Mutations in a nanobody against an actinomycete MarR family regulator

The starting design was a nanobody (VHH) modelled against a MarR family transcriptional regulator from Actinomycetes, lying across a helix and the neighboring strands and loops of the target. Structures and outcomes alike were computed, not measured: each change in binding reflects how a structure prediction model judged that mutant's interface.

Target sequence: MRIARLVRADSSAEIAPHLYSVLTQLEHQPRTATQLADRDRVSGPAMTRTINALQRLDYVSRSADPDDGRHVIVSLTPEGAKTLRRVKRNRDAWMASRLEKLSDQELTVLAEAARILHKIQEE

Starting nanobody: QVQLVESGGGLVQAGGSLRLSCAASGRTSGILQMGWFRQAPGKERDIVAAIDWETGRTYYADSVKGRFTISRDNAKNTVYLQMNSLKPEDTAVYYCNAIVWDEDTGDEYVSWGQGTQVTVSS

Predicted complex (target, then binder):
């Protein structure tokens, strides 16, 4: 996934990739620290360090899981949500400026490639 | 393990004040956050306030902002909830919790106190 890798590298210029990954997972719902660790394929201690870093930035908060009070749930703060939206906007603007330099033929090929890649990722 | 003991609950008239305390003991070096939740009869347990142990950053539910203050004494591993301008709607069992990192397992867990009743009469 070279294109996905390039997009991630650029979007991480403002935020480290491992921090950004956690923010995107939390965009639509809170998640447990275990769910975040499993999804990112990192150890529990590594995810705790990542969550600690995000908490210091005031981008996430921890609380007891309302459905299972033994587990810790992680949510975006208002500042975390605002930052995520800003980083995504900057990534989109960067991509748009890069795409405007392509020929019509190159854009057609890229659009078809994106459609195919999206189809694969949904599976 | 971390054990939590709450104190300070009771019966108070509307407009009054109470101060809750929660002392943590045991393996307290892993404490990441302490906070207060409450549960009214027939309702789910809801967050009231929390404090990040490292930074001292606080969080409050909208329903208590301006009336309640969470604070900590790191030396005593104790968190406090100063509750002012109490309303009948604040009647609940108040639970202290701690979010703790267990260095032996590498996992995070929640420890809960037994709860203390707060009753606000009109």

Residues are numbered sequentially along each chain, not by an antibody scheme. In CDR1, Gln33 hydrogen-bonded to the backbone of target Arg62. In CDR2, Glu54 formed a salt bridge with target Arg56, while Arg57 hydrogen-bonded to the backbone of target Gln55 and Arg56 and lay against Asp58.

In CDR3, Ile99 rested on the target's strand residues Arg62, Ser63 and Val72. Trp101 and Glu108 both met target Thr48, and Glu108 also formed a salt bridge with Arg62. Val110 sat against target Ala64, Arg70 and Val72, with a main-chain hydrogen bond to Arg70. Framework Trp112 touched target Ala64 and hydrogen-bonded to the backbone of Gly69. Each mutant was made from, and compared with, the best design up to that point, called the baseline.

Mutant 1. Tryptophan in place of Leu32 in CDR1, together with glutamine in place of Val110 in CDR3, made predicted binding far weaker. Leu32 had only grazed target Asn52 and Arg62, whereas Val110 had been well seated against Ala64, Arg70 and Val72. The mutant could not be placed reliably on the target, and this pair alone could not show which mutation was responsible.

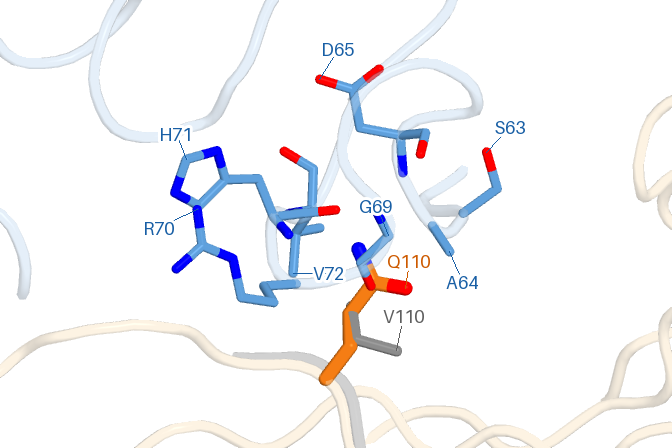
Glutamine in place of Val110, overlaid on the baseline pose near target Ala64, Arg70 and Val72, with the old side chain gray, the new one orange and target residues blue. Throughout, dashed lines are the polar contacts of just the one model drawn; only those that persist from model to model count as bonds in the text.

Mutant 2. With glutamine in place of Val110 as the only mutation, predicted binding was again far weaker. No dependable pose emerged, so this change was enough to account for the previous result. A longer, polar side chain probably suited the nonpolar surface of target Ala64 and Val72 poorly, and may have disturbed the main-chain bond to Arg70.

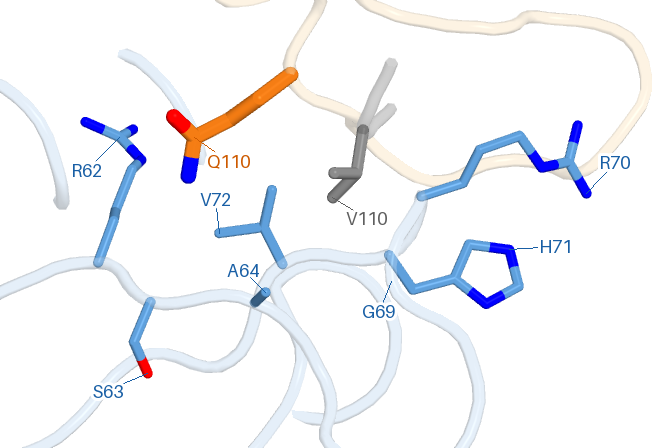
Glutamine in place of Val110, with target Ala64, Arg70, His71 and Val72.

Mutant 3. Histidine in place of Trp101 in CDR3 gave stronger predicted binding. Tryptophan had rested on target Thr48; histidine kept that contact and also reached Pro45 in the same helix. The smaller, more polar ring may have fitted this surface more comfortably. This mutant became the baseline.

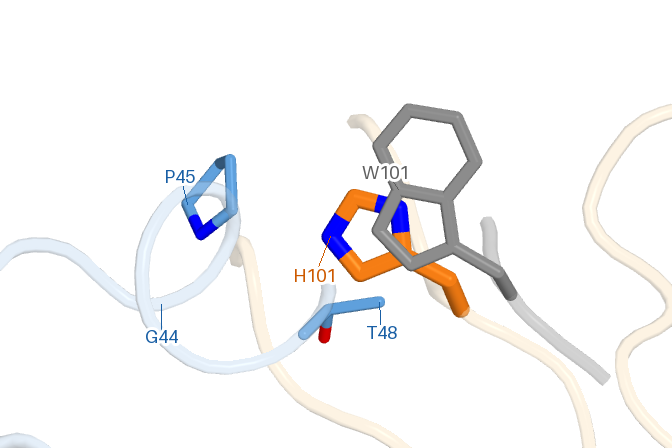
Histidine in place of Trp101, beside target Gly44, Pro45 and Thr48.

Mutant 4. Glutamine in place of Ile99 and tyrosine in place of His101, both in CDR3, weakened predicted binding greatly. Ile99 had covered target Arg62, Ser63 and Val72, and His101 had met Pro45 and Thr48, but the mutant's position was too uncertain to assign new contacts. Either added polarity over the strands or a larger ring at the helix could have been the cause.

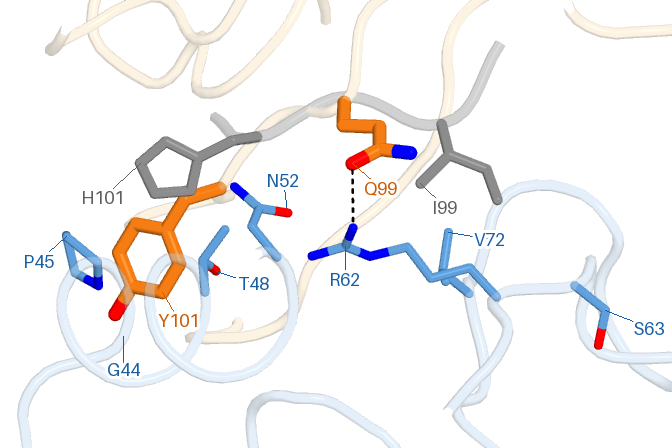
Glutamine in place of Ile99 and tyrosine in place of His101, with target Pro45, Thr48, Arg62 and Val72.

Mutant 5. Serine in place of Arg57 in CDR2 left predicted binding much weaker. Arginine had hydrogen-bonded to the backbone of target Gln55 and Arg56 and lain against Asp58, and without it the model settled on no clear pose. A long, positive side chain suits the exposed carbonyls at a helix end and a nearby acid; serine presumably lacked the reach and charge.

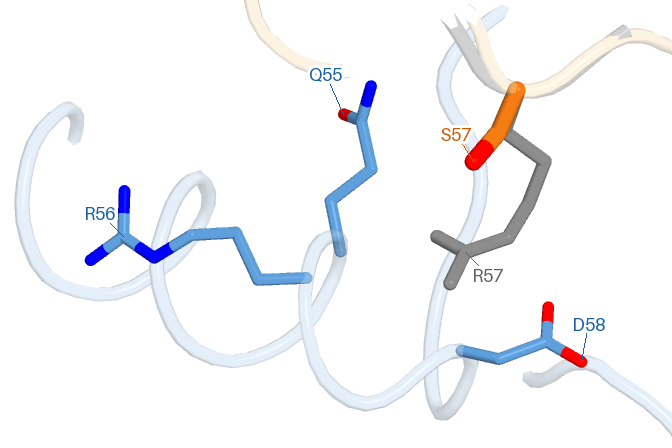
Serine in place of Arg57, overlaid on the baseline pose near target Gln55, Arg56 and Asp58.

Mutant 6. Glutamate in place of Asp52 in CDR2 strengthened predicted binding. Both residues lay against target Gln55 and hydrogen-bonded to it, so the contacts did not explain the gain. The extra methylene may have let the same charged group reach its partner with less strain. Glu52 joined His101 in the baseline.

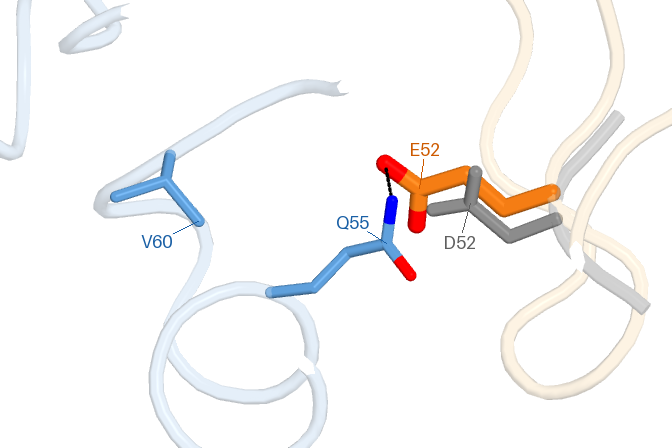
Glutamate in place of Asp52, with target Gln55 and Val60.

Mutant 7. Leucine in place of Ile99 and glutamate in place of Asp107, both in CDR3, left predicted binding essentially unchanged. Leucine covered target Arg62, Ser63 and Val72 as isoleucine had, and either acid at 107 only brushed target Thr34. Elsewhere, Val110 gained contact with target His71, while Arg57 lost its hydrogen bond to the backbone of target Arg56. The baseline stayed as it was.

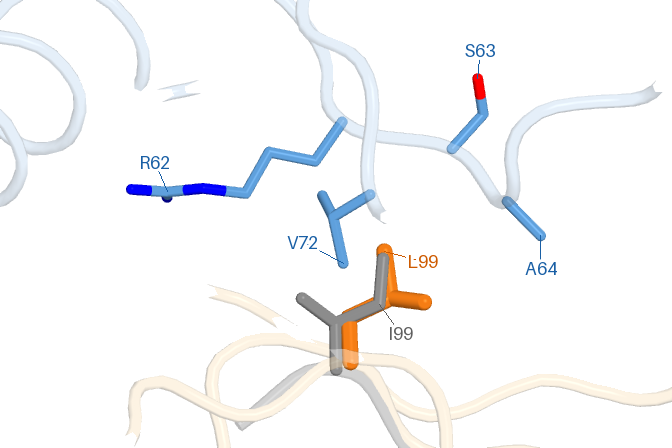
Leucine in place of Ile99, with target Arg62, Ser63, Ala64 and Val72.

Mutant 8. With leucine in place of Ile99 and valine in place of His101, predicted binding was stronger. Leucine again preserved the strand contacts. In the baseline, His101 had rested on target Pro45 and Thr48 and hydrogen-bonded to Thr48, whereas valine made only glancing contact with Thr48. Glu108 now lay against target Arg62 and Val110 against His71, although Glu52 lost its hydrogen bond to target Gln55 and Glu108 its bond to Thr48. A small residue at 101 may have let CDR3 settle toward the strands, but valine was not tested alone, so the gain belonged to the pair. Both mutations were carried forward.

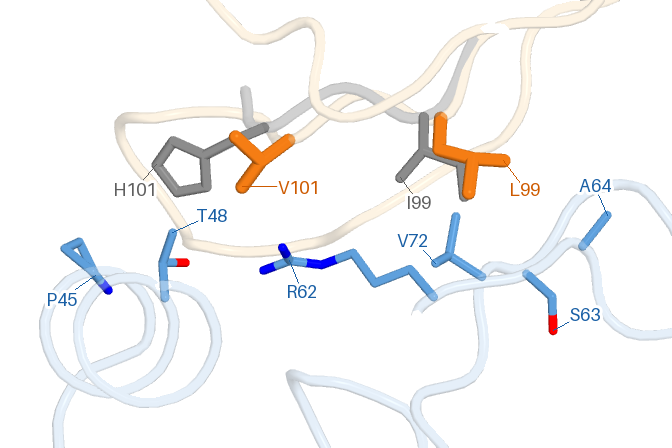
Leucine in place of Ile99 and valine in place of His101, with target Pro45, Thr48, Arg62 and Val72.

Mutant 9. Isoleucine in place of Val101 made predicted binding far weaker. Yet isoleucine made fuller contact with target Thr48 than valine had, and Glu52 regained its hydrogen bond to target Gln55. These contacts did not account for the loss. Nor was size a complete explanation, since the larger histidine had been accommodated in earlier baselines.

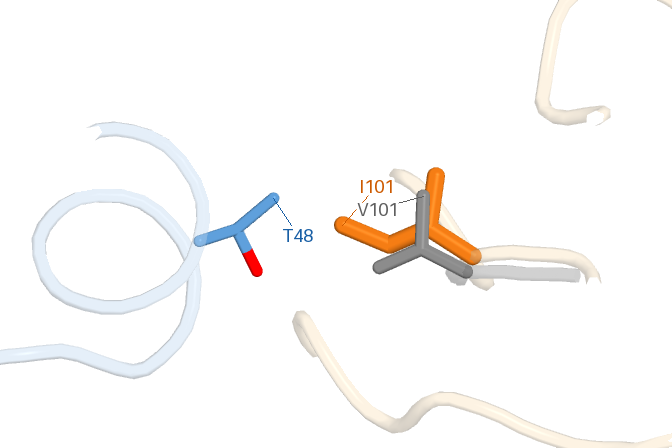
Isoleucine in place of Val101, beside target Thr48.

Mutant 10. Tyrosine in place of Arg57 sharply weakened predicted binding. In this baseline, arginine hydrogen-bonded to the backbone of target Gln55 and formed a salt bridge with Asp58; the mutant had no trustworthy pose. Taken with the serine result, this suggested that neither bulk nor a hydroxyl could replace the positive guanidinium group.

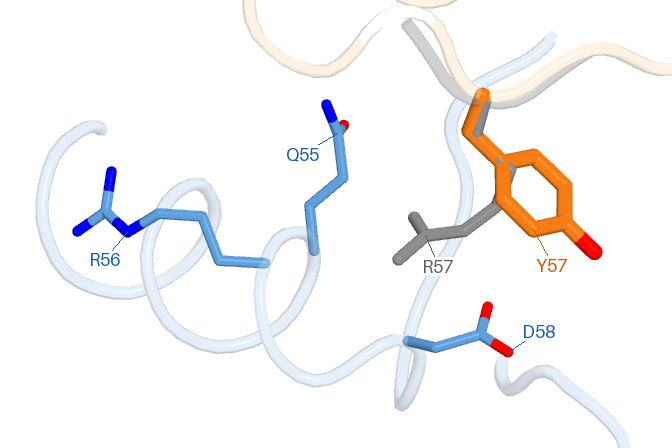
Tyrosine in place of Arg57, overlaid on the baseline pose near target Gln55, Arg56 and Asp58.

Mutant 11. Serine in place of Asp104 in CDR3 made no appreciable difference to predicted binding. Both side chains lay at the fringe of the interface, scarcely reaching target Pro45, so the charge there appeared to matter little. The mutation was not kept.

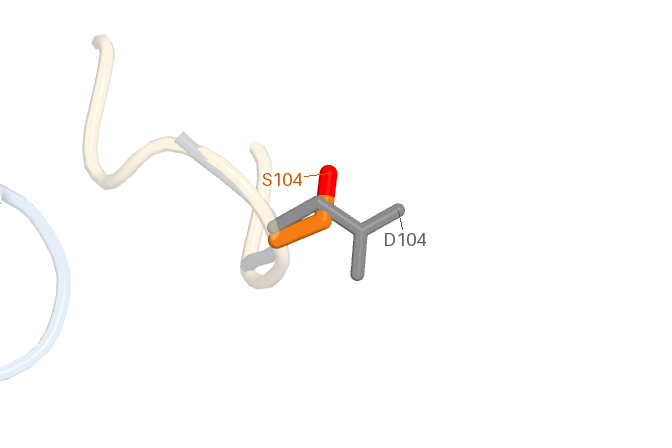
Serine in place of Asp104, with no target residue close enough to be drawn.

Mutant 12. Predicted binding was far weaker with leucine in place of Glu54 in CDR2 and tyrosine in place of Leu99 in CDR3. The first mutation removed the acid that had paired with target Arg56. The second put a large ring where aliphatic side chains had fitted against target Arg62, Ser63 and Val72. Lost charge pairing and crowding were both plausible, and with no reliable pose they could not be told apart.

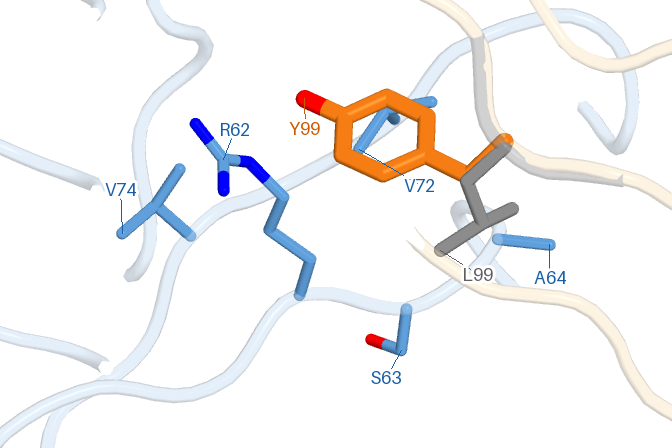
Tyrosine in place of Leu99, overlaid on the baseline pose near target Arg62, Ser63 and Val72.

Mutant 13. Glutamate in place of Leu32 in CDR1 and aspartate in place of Gly106 in CDR3 led to much weaker predicted binding. Leu32 had by now come to rest on target Arg62, and Gly106 had skimmed target Ala33, Gly44, Pro45 and Thr48. The model could not place the mutant with confidence. An acid near Arg62 might look attractive, but that arginine was already paired with the binder's Glu108, and a side chain at 106 may have lacked room. Neither mutation was tested separately.

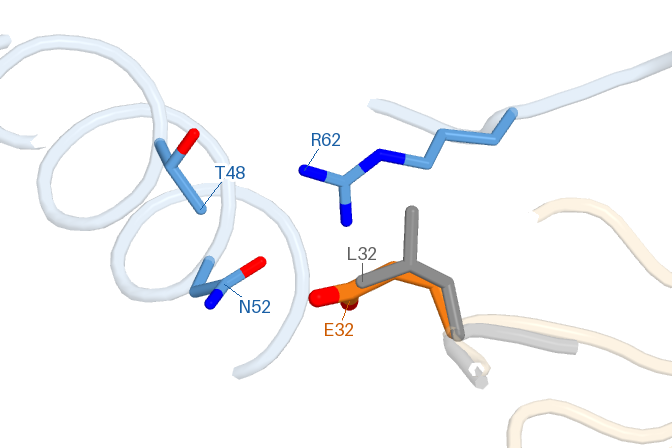
Glutamate in place of Leu32, overlaid on the baseline pose near target Thr48, Asn52 and Arg62.

Mutant 14. Asparagine in place of Thr105 and tyrosine in place of Glu108, both in CDR3, greatly weakened predicted binding. Thr105 had only brushed target Gly44 and Pro45, while Glu108 had lain against Ala33, Arg62 and Val72 and formed a salt bridge with Arg62. No clear pose remained. Losing the salt bridge seemed the likelier cause, though it was not isolated.

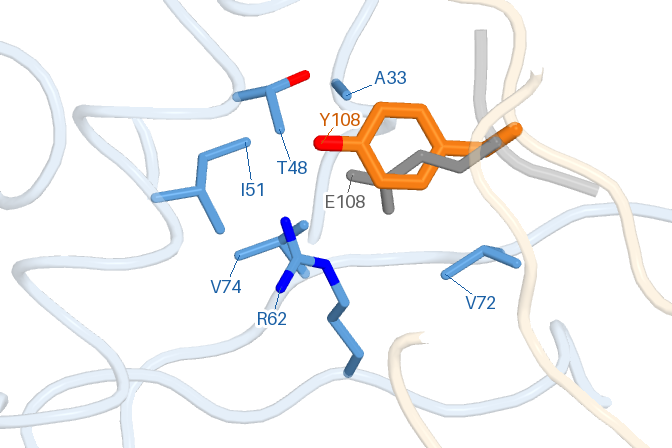
Tyrosine in place of Glu108, overlaid on the baseline pose near target Ala33, Arg62 and Val72.

Mutant 15. With proline in place of Asn97 and tryptophan in place of Glu108, predicted binding was far weaker. Asn97, at the base of CDR3, had hardly touched target Ala64, but proline removes a backbone hydrogen-bond donor and could have distorted the loop. Tryptophan, like tyrosine, offered no negative charge to target Arg62. The pose was again uncertain, and either mutation could have contributed.

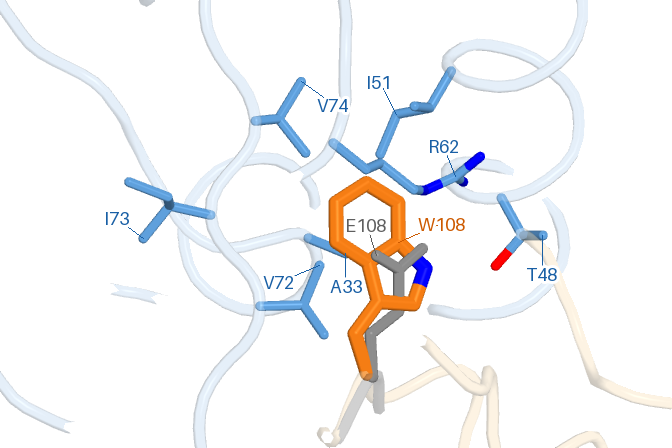
Tryptophan in place of Glu108, overlaid on the baseline pose near target Ala33, Ile51, Arg62 and Val72.

Mutant 16. Serine in place of Arg57, this time in the later baseline, gave weaker predicted binding. The loss was plain but smaller than in mutant 5. Serine made no consistent contact where arginine had engaged target Gln55 and Asp58, and the binder's Gln33 also lost its hydrogen bond to the backbone of target Arg62. Arg57 may therefore have helped to position more of the interface than its own patch.

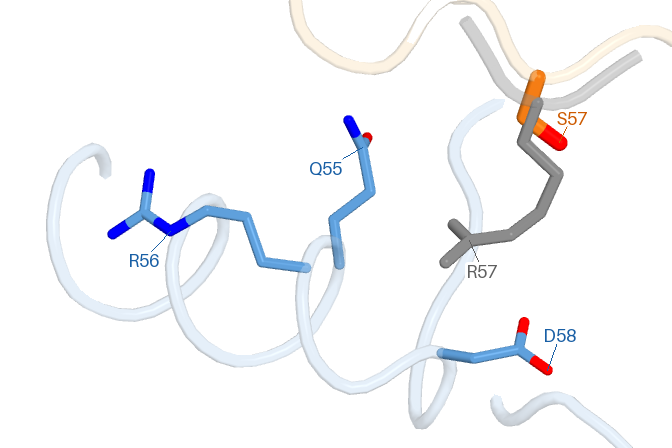
Serine in place of Arg57, with target Gln55, Arg56 and Asp58.

Mutant 17. Tyrosine in place of Arg57, combined with isoleucine in place of Val110, made predicted binding much weaker. Val110 had been nestled among target Ala64, Gly69, Arg70, His71 and Val72, and the mutant gave no dependable pose for comparison. Tyrosine at 57 had caused a similar loss alone, so the result said little about isoleucine at 110.

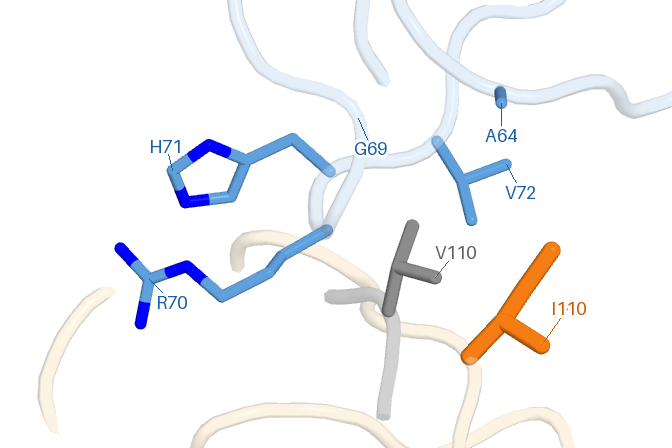
Isoleucine in place of Val110, with target Ala64, Gly69, Arg70, His71 and Val72.

Mutant 18. Arginine in place of Thr55 in CDR2 and isoleucine in place of Val101 in CDR3 left predicted binding far weaker. Thr55 had rested on target Arg56 and Val101 had grazed Thr48; the mutant's placement was unresolved. Arginine might have been repelled by target Arg56, but isoleucine at 101 had already been costly alone, so the effect at 55 remained unknown.

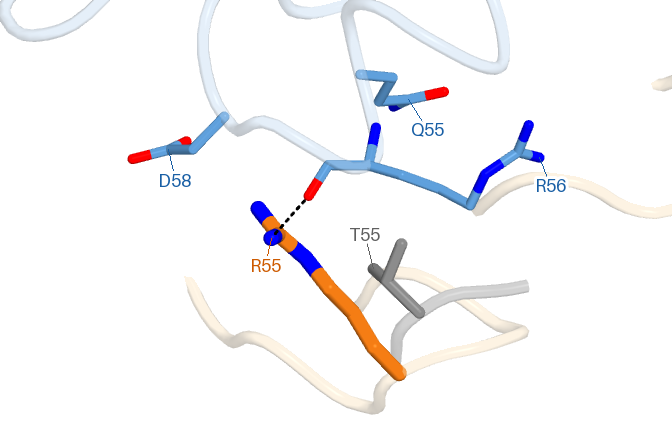
Arginine in place of Thr55, with target Gln55, Arg56 and Asp58.

The best design overall was mutant 8, with glutamate in place of Asp52, leucine in place of Ile99 and valine in place of Trp101. Its interface was modelled with confidence, and its predicted binding was far stronger than that of the starting design.

Final nanobody: QVQLVESGGGLVQAGGSLRLSCAASGRTSGILQMGWFRQAPGKERDIVAAIEWETGRTYYADSVKGRFTISRDNAKNTVYLQMNSLKPEDTAVYYCNALVVDEDTGDEYVSWGQGTQVTVSS

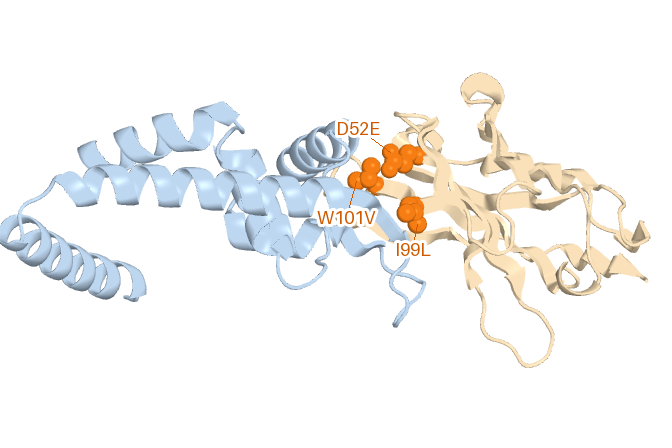
The final complex, with the target pale blue, the binder pale orange and the side chains that differ from the start as orange spheres.

The predictions favored a binder that met this target's charged residues with opposite charges and its strands with compact nonpolar side chains. Single mutations gave the clearest support to Arg57, facing the backbone of target Gln55 and the acid of Asp58, and to Val110, seated on target Ala64 and Val72 and bonded to the Arg70 main chain. Glutamate was preferred to aspartate at 52, beside target Gln55. Leucine or isoleucine served at 99 over target Arg62, Ser63 and Val72. The salt bridges from Glu54 to target Arg56 and from Glu108 to target Arg62 looked worth keeping, though these positions were altered only alongside others. Gln33 and Trp112, never mutated, supplied hydrogen bonds to the target backbone.

The predictions argued against serine or tyrosine at 57, glutamine at 110 and isoleucine at 101, and, less conclusively, against aromatic residues at 99 or 108 and glutamine at 99. Position 104 tolerated serine. At 101, histidine was favored over tryptophan, and valine paired with Leu99 did better still, so the predictions gave no reason to seek more contact with target Thr48 for its own sake.